The starting design was an 86-residue minibinder, modelled with its third strand lying along a strand of the target, a beta/gamma crystallin 'Greek key' domain-containing protein from Physalacriaceae.

Target sequence: MYFSTKSVAAFILSTLAFAYAAPAGVYFCVDPSFQGSCAYVTAEAGTCISFAAGDSWNKAISSILPDVSTVCTFYSAVNCTGTTFQVTKEYATLVGTGFNEQASSFACS

Starting binder sequence: QEEEEKIFIIEVEIEGEDYAFLTFDERLAFRLARELKERGYQFIFLRYPKNSKPKSKRFRRVIRRARRRSEARGGLYIRPKKDLEQ

This is the structural model for those sequences.
Amino acid sequence: MYFSTKSVAAFILSTLAFAYAAPAGVYFCVDPSFQGSCAYVTAEAGTCISFAAGDSWNKAISSILPDVSTVCTFYSAVNCTGTTFQVTKEYATLVGTGFNEQASSFACS
Amino acid sequence: QEEEEKIFIIEVEIEGEDYAFLTFDERLAFRLARELKERGYQFIFLRYPKNSKPKSKRFRRVIRRARRRSEARGGLYIRPKKDLEQ
């Protein structure tokens, strides 16, 4: 069943009216300079987000931008394990950091 | 001359159910994401250029259907998130 965009947007906004402090988010892309496929993910602080081995996001991230005052740790293995790369600011490229296209999971706070 | 077409997907839980909101309209996608963020909701915003790796056969079929329907070409096309995960 399909809905018009205006009806759905109004419904979503009305049901979401109790918002309080926004959860922290991070924006990332598969190519440097925020090109290619991109995602912006929000989650409760400390939540580990993992990419399965067959997921197109696994071992693919080349640029990262966390929200203001948000710190994200990216991990070389799933379930926030393995080697780490901490991101506290924009990285238009991860080339030269040792973590280009290495992330299999991350968590932000 | 032909601009690379992108698809935007916003995944969000509403009243215990997971939904995927699909659109080819960049302004609509960013507007929806901004409203969700301003209201403090957790969501996933995805942008895929048409040449990105496909996620699954079902995902490709849903995208083709959305592209061909009039309400999807600049409108919002809504599916249960599980329709994208096969």

All structures and binding outcomes here were computed predictions, with no affinity measurements behind them.

Backbone hydrogen bonds paired binder Phe43, Phe45 and Arg47 with target Thr42, Tyr40 and Cys38, respectively. At one end of this stretch, binder Gln42 rested against target Pro23 and Ala43; at the other, binder Tyr48 met target Ser37 and Trp57. From the binder's first helix, Lys37 reached target Tyr40 and Asp67. Scattered binder residues also touched the largely hydrophobic segment near the target's N-terminus.

## Design 1: Y41E/P54L

The paired swap Y41E/P54L strengthened predicted binding and gave the new working design. Binder Tyr41, in a loop, had leaned on target Leu16 and hydrogen-bonded to the backbone of Leu16 and Ala17, whereas Glu41 only grazed target Pro23 and Thr42. In another loop, Leu54 reached target Ser56, where proline had made no lasting contact. The added packing may have helped, but neither swap was tested alone.

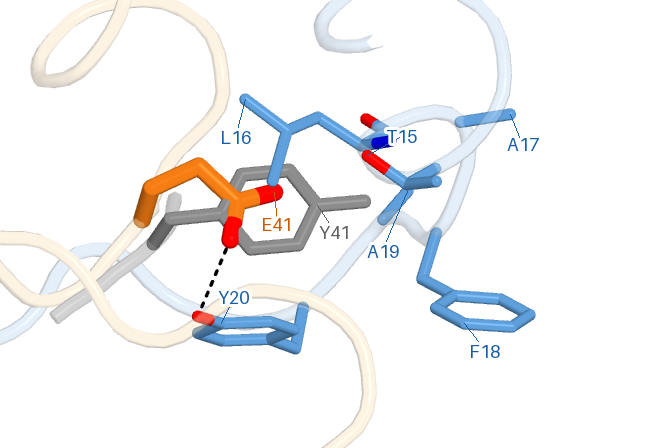
Y41E near target Leu16, Ala17 and their neighbours, with the old side chain gray, the new one orange and target residues blue. In every panel, a dashed line is a polar contact in that particular model; the description keeps to bonds found in a majority of the models.

## Design 2: R69K/L76F

With R69K/L76F the design ranked higher, and both swaps were kept. Binder position 69 lay in the second helix, and loop position 76 had by now lost its initial contact with target Val8. Neither engaged the target steadily before or after the swaps. The binder shifted, but direct contacts did not explain the gain.

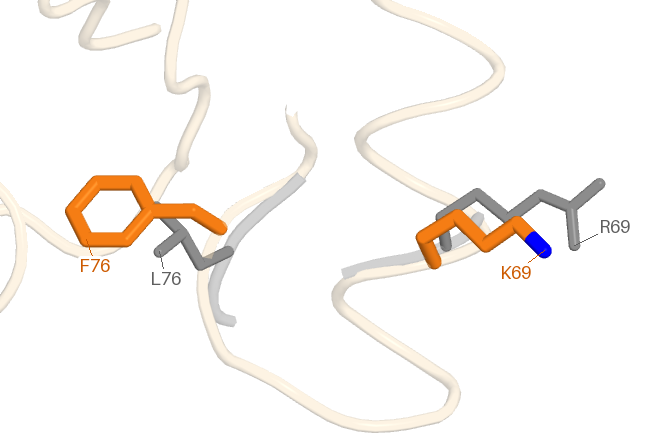
R69K/L76F, with the old binder laid onto the new pose and no target residue near enough to draw.

## Design 3: K37I/R47L

Predicted binding was far weaker after K37I/R47L. Binder Lys37 had formed a salt bridge with target Asp67 and both packed against and hydrogen-bonded to Tyr40. Binder Arg47 had donated hydrogen bonds to the backbone of target Phe34 and Gly36. Hydrocarbon side chains could supply none of these polar interactions, a possible reason why the variant could not be placed reliably.

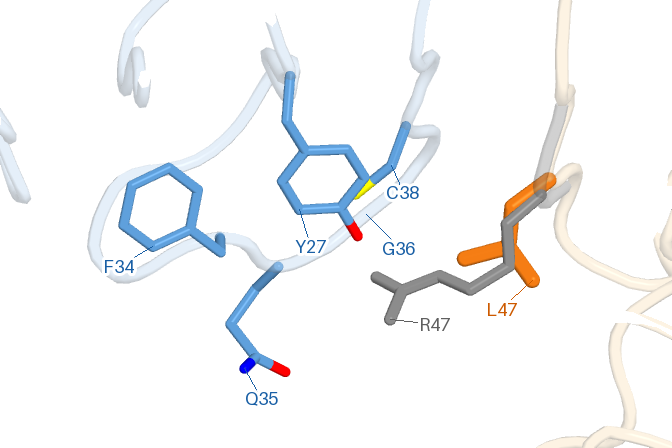
R47L laid onto the earlier pose, beside target Tyr27, Phe34, Gly36 and Cys38.

## Design 4: F43W/Y48H

F43W/Y48H ranked far below the working design. Binder Phe43, just before the third strand, had rested on target Tyr40 and Thr42, while binder Tyr48 had covered target Ser37 and Trp57. No dependable arrangement emerged with the first ring enlarged and the second made smaller and more polar. Either change could have spoiled the fit.

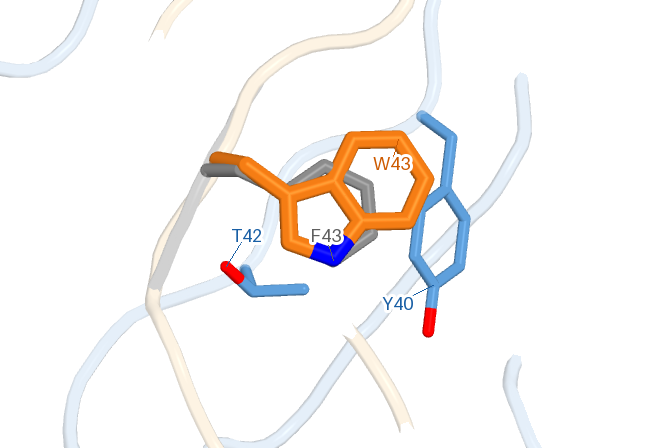
F43W superimposed on the earlier pose, with target Tyr40 and Thr42.

## Design 5: P49L

The single swap P49L weakened predicted binding. At the end of the binder's third strand, Pro49 had nestled against target Gly36 and Ser37. Leucine still touched Gly36, but met Ser37 through a backbone hydrogen bond instead. The binder moved, and its Lys37 stopped packing against target Tyr40. Proline's compact, rigid ring probably suited this target loop better.

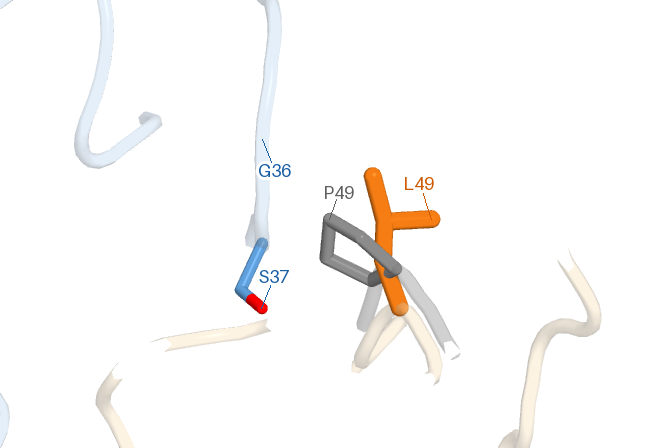
P49L beside target Gly36 and Ser37.

## Design 6: K37D/R47Y

The design carrying K37D/R47Y ranked much lower, and its placement was uncertain. Aspartate put a negative charge where binder Lys37 had paired with target Asp67, plausibly turning attraction into repulsion. Tyrosine was also unlikely to reproduce the bonds from binder Arg47 to the backbone of target Phe34 and Gly36. The two effects could not be separated.

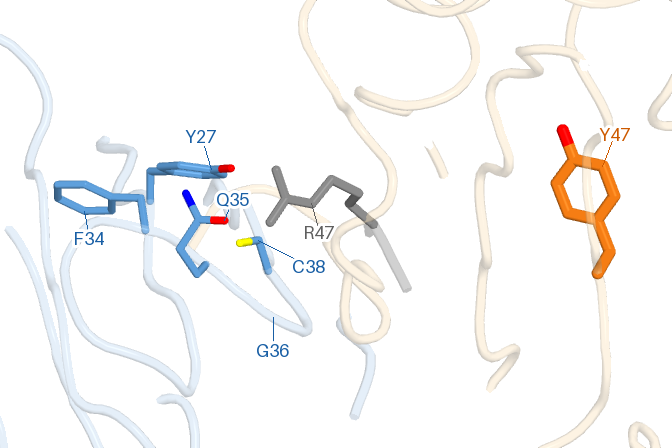
R47Y laid onto the earlier pose, near target Tyr27, Phe34, Gly36 and Cys38.

## Design 7: G40A

G40A made predicted binding much weaker. Binder Gly40, in the loop leading to the third strand, had only brushed target Pro23, and alanine made no persistent contact. Yet the pose changed: binder Lys37 lost its salt bridge to target Asp67, binder Gln42 left target Ala43, and binder Phe43 lost a backbone hydrogen bond to target Thr42. Glycine may have allowed a loop shape that alanine disfavored.

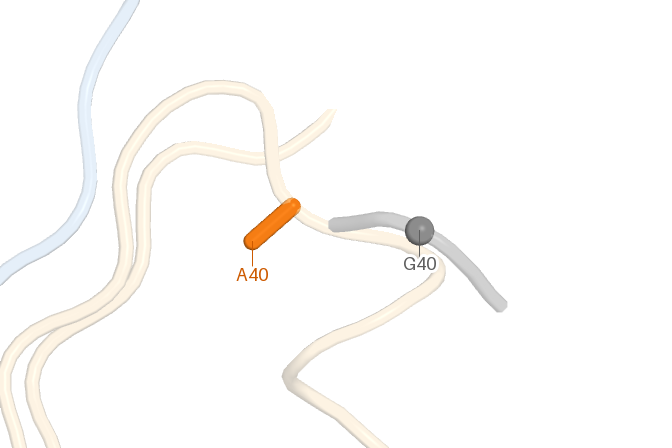
G40A, with the old binder overlaid on the new pose and no target residue within drawing range.

## Design 8: K50V/S70V

K50V/S70V ranked higher and became the working design. Neither binder position, 50 in the loop after the third strand or 70 in the second helix, held a steady target contact with its old or new side chain. The valines may have acted through the binder's own fold, but the contacts offered no explanation.

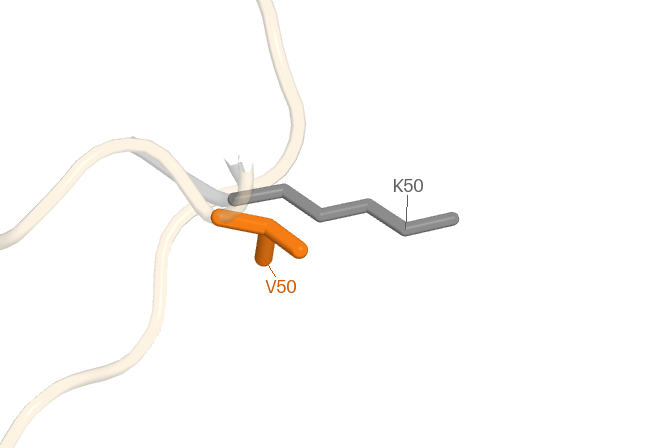
K50V, with no target residue close enough to show.

## Design 9: Q42D

With Q42D, predicted binding fell sharply. Binder Gln42 had lain against target Pro23 and Ala43. Aspartate kept Ala43, exchanged Pro23 for Thr42 and hydrogen-bonded to the backbone of target Glu44, while binder Arg47 lost its bond to target Gly36. The new hydrogen bond apparently did not compensate for a shorter side chain that brought negative charge near a glutamate.

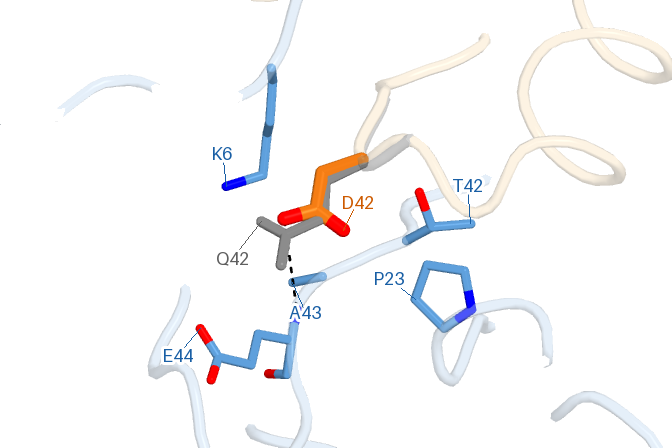
Q42D with target Pro23, Thr42, Ala43 and Glu44, the old binder laid onto the new pose.

## Design 10: E41N/F43L

A lower rank followed E41N/F43L. Binder Asn41 skimmed target Pro23 and Thr42 much as glutamate had. In the shifted pose, binder Leu43 preserved the backbone hydrogen bonds to target Thr42 but lacked the ring's packing against Tyr40 and Thr42. That loss seemed the likelier cause, although the swaps were not isolated.

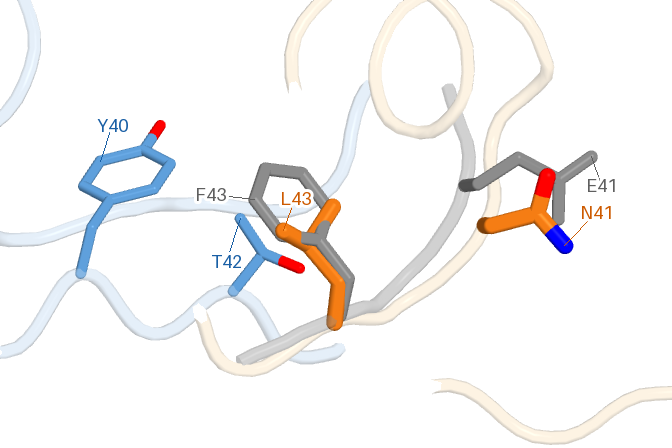
E41N/F43L with target Tyr40 and Thr42.

## Design 11: I44D/Y48W

I44D/Y48W gave far weaker predicted binding, with no trustworthy pose. In the third strand, binder Ile44 had packed against target Val41, a nonpolar partner poorly suited to aspartate. Binder Tyr48 had touched target Ser37 and Trp57 and hydrogen-bonded to the latter, and tryptophan changed both its shape and its bonding options. Both swaps may have contributed.

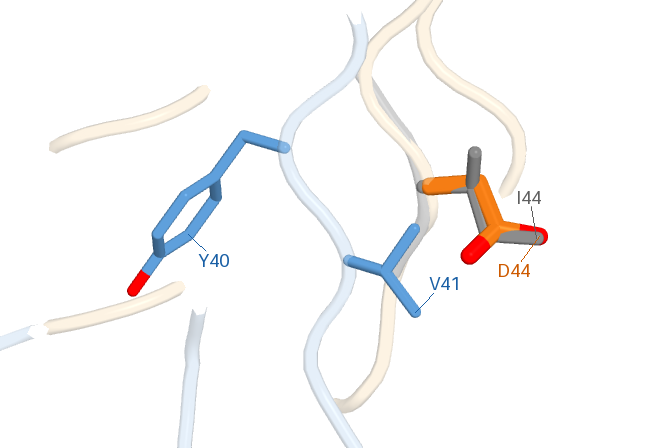
I44D placed on the earlier pose, beside target Tyr40 and Val41.

## Design 12: R47V/P49I

The R47V/P49I design ranked far lower. Binder Val47 retained backbone pairing and packing with target Cys38, but could not replace arginine's hydrogen bonds to Phe34 and Gly36. Binder Ile49, like leucine earlier, touched target Gly36 and traded packing against Ser37 for a backbone hydrogen bond. The binder shifted, perhaps because neighbouring holds on the same target loop had changed together.

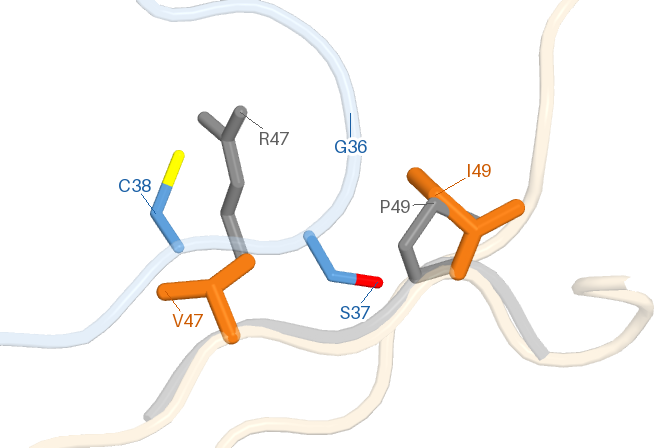
R47V/P49I with target Gly36, Ser37 and Cys38, the old binder superimposed on the new pose.

## Design 13: K37F

Predicted binding was weaker with K37F. The binder repositioned, and its Phe37 made only glancing contact with target Tyr40 and Asp67, without lysine's hydrogen bond or salt bridge. This lone swap suggested that the site favored a flexible, positively charged side chain over a ring, despite the nearby tyrosine.

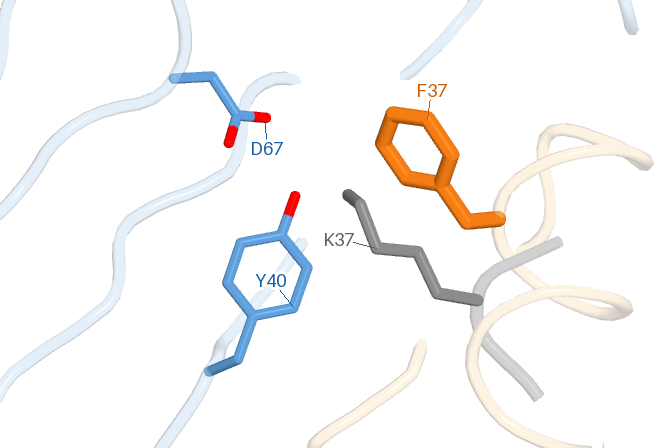
K37F beside target Tyr40 and Asp67.

## Design 14: P49A

P49A ranked much lower and could not be positioned with confidence. Alanine offered less surface than binder Pro49 had presented to target Gly36 and Ser37, and it freed the backbone from proline's constraint. With both smaller and larger replacements ranking lower, ring shape or rigidity seemed to matter more than size.

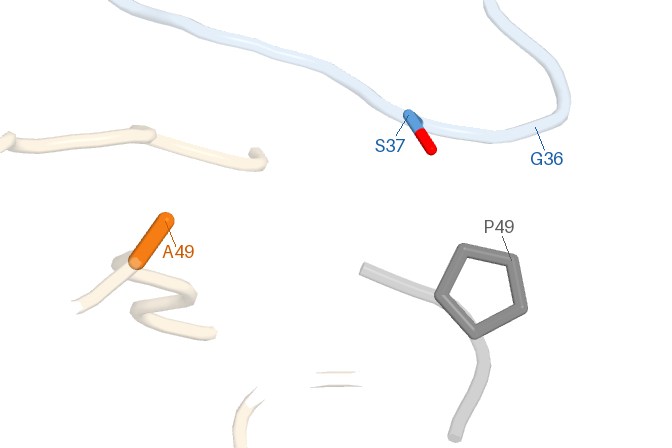
P49A laid onto the earlier pose, with target Gly36 and Ser37.

## Design 15: F43Y

Adding a hydroxyl through F43Y greatly weakened predicted binding. Binder Tyr43 still lay against target Tyr40 and kept its backbone bonds to Thr42, but no longer packed against that threonine. The pose shifted, and binder Lys37 lost its packing with target Tyr40. The site appeared to accommodate a polar ring tip poorly.

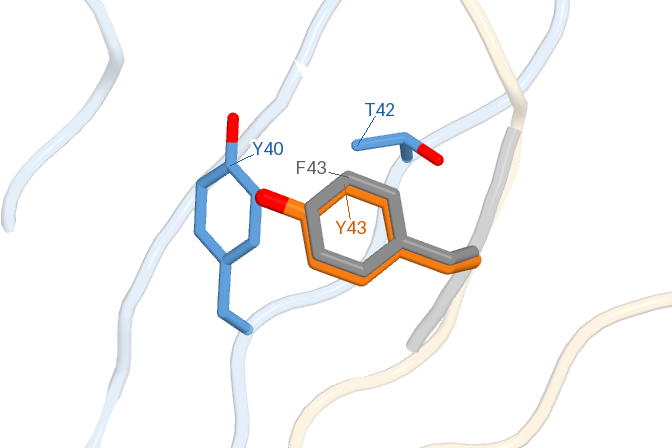
F43Y with target Tyr40 and Thr42, the old binder overlaid on the new pose.

## Design 16: F43I/K53A

F43I/K53A ranked below the working design. Binder Ile43 maintained the backbone bonds to target Thr42 but gave up packing against Tyr40 and Thr42. The binder moved, and its Arg47 lost the bond to target Gly36. Binder loop position 53 had no stable contact in either form, so the missing ring was the more plausible, though unproven, cause.

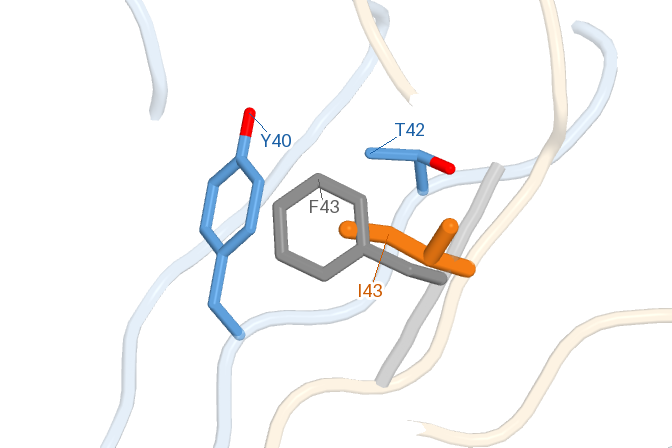
F43I beside target Tyr40 and Thr42.

## Design 17: R47E

The charge reversal R47E left predicted binding about unchanged and was not carried forward. Binder Glu47 kept the pairing and packing with target Cys38, and hydrogen-bonded to target Tyr27 instead of the Phe34 and Gly36 backbone. Binder Lys37 ceased packing against target Tyr40. The new polar partner may have offset these losses, suggesting that positive charge at position 47 was dispensable.

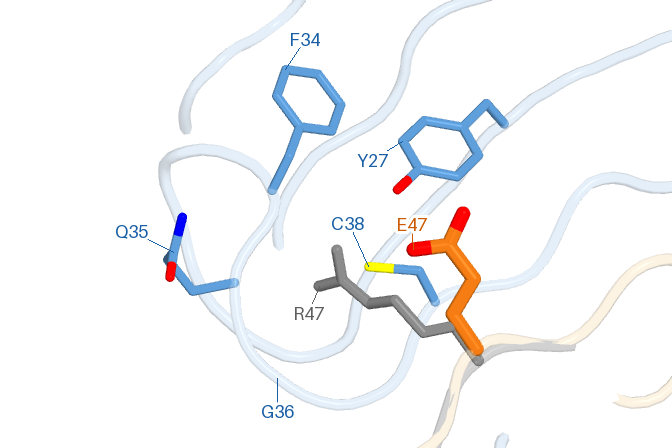
R47E among target Tyr27, Phe34, Gly36 and Cys38.

## Design 18: Y48W

On its own, Y48W ranked far lower. Binder Trp48 still contacted target Ser37 and Trp57, but the hydrogen bond to Trp57 disappeared and the pose changed. Tyrosine's hydroxyl can accept a hydrogen bond as well as donate one, unlike tryptophan's ring NH; that difference, or the extra bulk, may have been responsible.

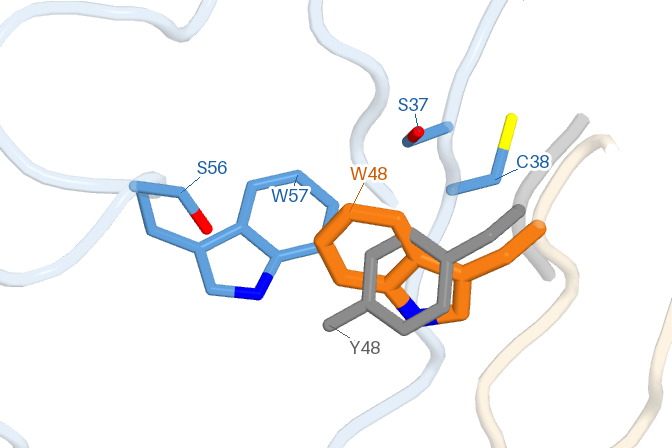
Y48W with target Ser37, Cys38, Ser56 and Trp57.

## Design 19: F45L

Predicted binding grew stronger with F45L, which entered the working design. In the middle of the third strand, binder Leu45 kept the backbone hydrogen bond to target Tyr40, although neither it nor binder Lys37 now packed against that residue. The lost contacts did not explain the gain; possibly the smaller side chain let the strands settle together more easily.

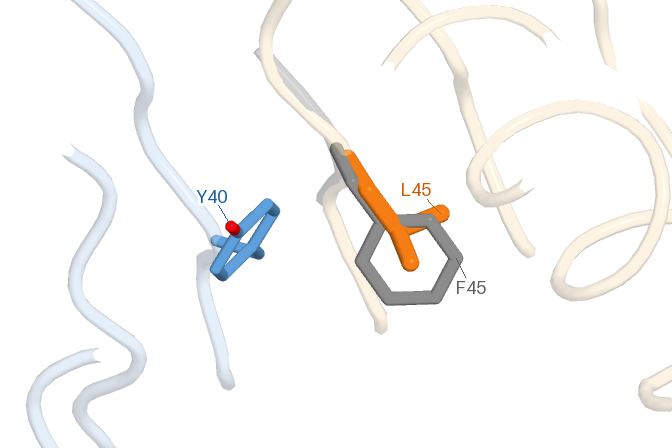
F45L beside target Tyr40.

## The resulting interface

Design 19 was the best overall. Carrying Y41E/F45L/K50V/P54L/R69K/S70V/L76F, it ranked far above the start and had a confidently predicted interface.

Final binder sequence: QEEEEKIFIIEVEIEGEDYAFLTFDERLAFRLARELKERGEQFILLRYPVNSKLKSKRFRRVIRRARRKVEARGGFYIRPKKDLEQ

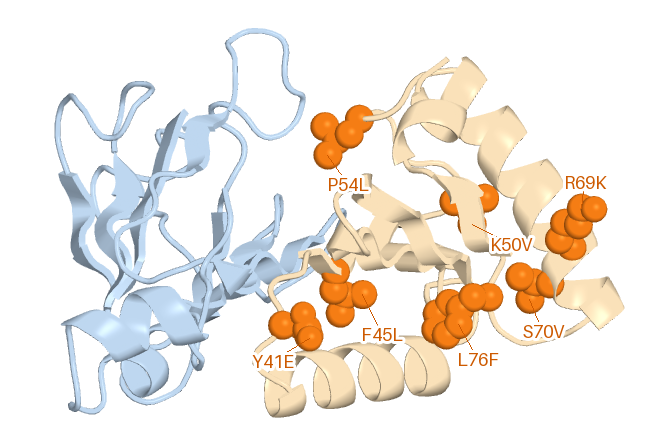
The whole final complex, with the target pale blue, the binder pale orange and side chains that differ from the start as orange spheres.

The predictions favored an interface carried by binder residues 42 to 49, with backbone pairing to target Cys38, Tyr40 and Thr42. Along this stretch they preferred Gln42 against target Pro23 and Ala43, an unsubstituted Phe43 ring against target Tyr40 and Thr42, a hydrogen-bonding Tyr48 at target Trp57, and a compact Pro49 at target Gly36 and Ser37. Nonpolar binder Ile44 and Leu46 met target Val41 and Ala39. Leucine outranked phenylalanine at binder position 45, while position 47 accepted either arginine or glutamate, each with a polar partner.

Outside that stretch, the predictions favored a positive binder Lys37 opposite target Asp67 and glycine at position 40; binder Leu54 added contact with target Ser56, though its separate value was untested. They argued against aspartate at binder position 42, tyrosine at 43, tryptophan at 48, and the replacements tried for Lys37, Gly40 and Pro49. Less certainly, because the evidence came from paired swaps, they also disfavored aliphatic or larger residues at 43, negative charge at 44, and aliphatic or aromatic residues at 47.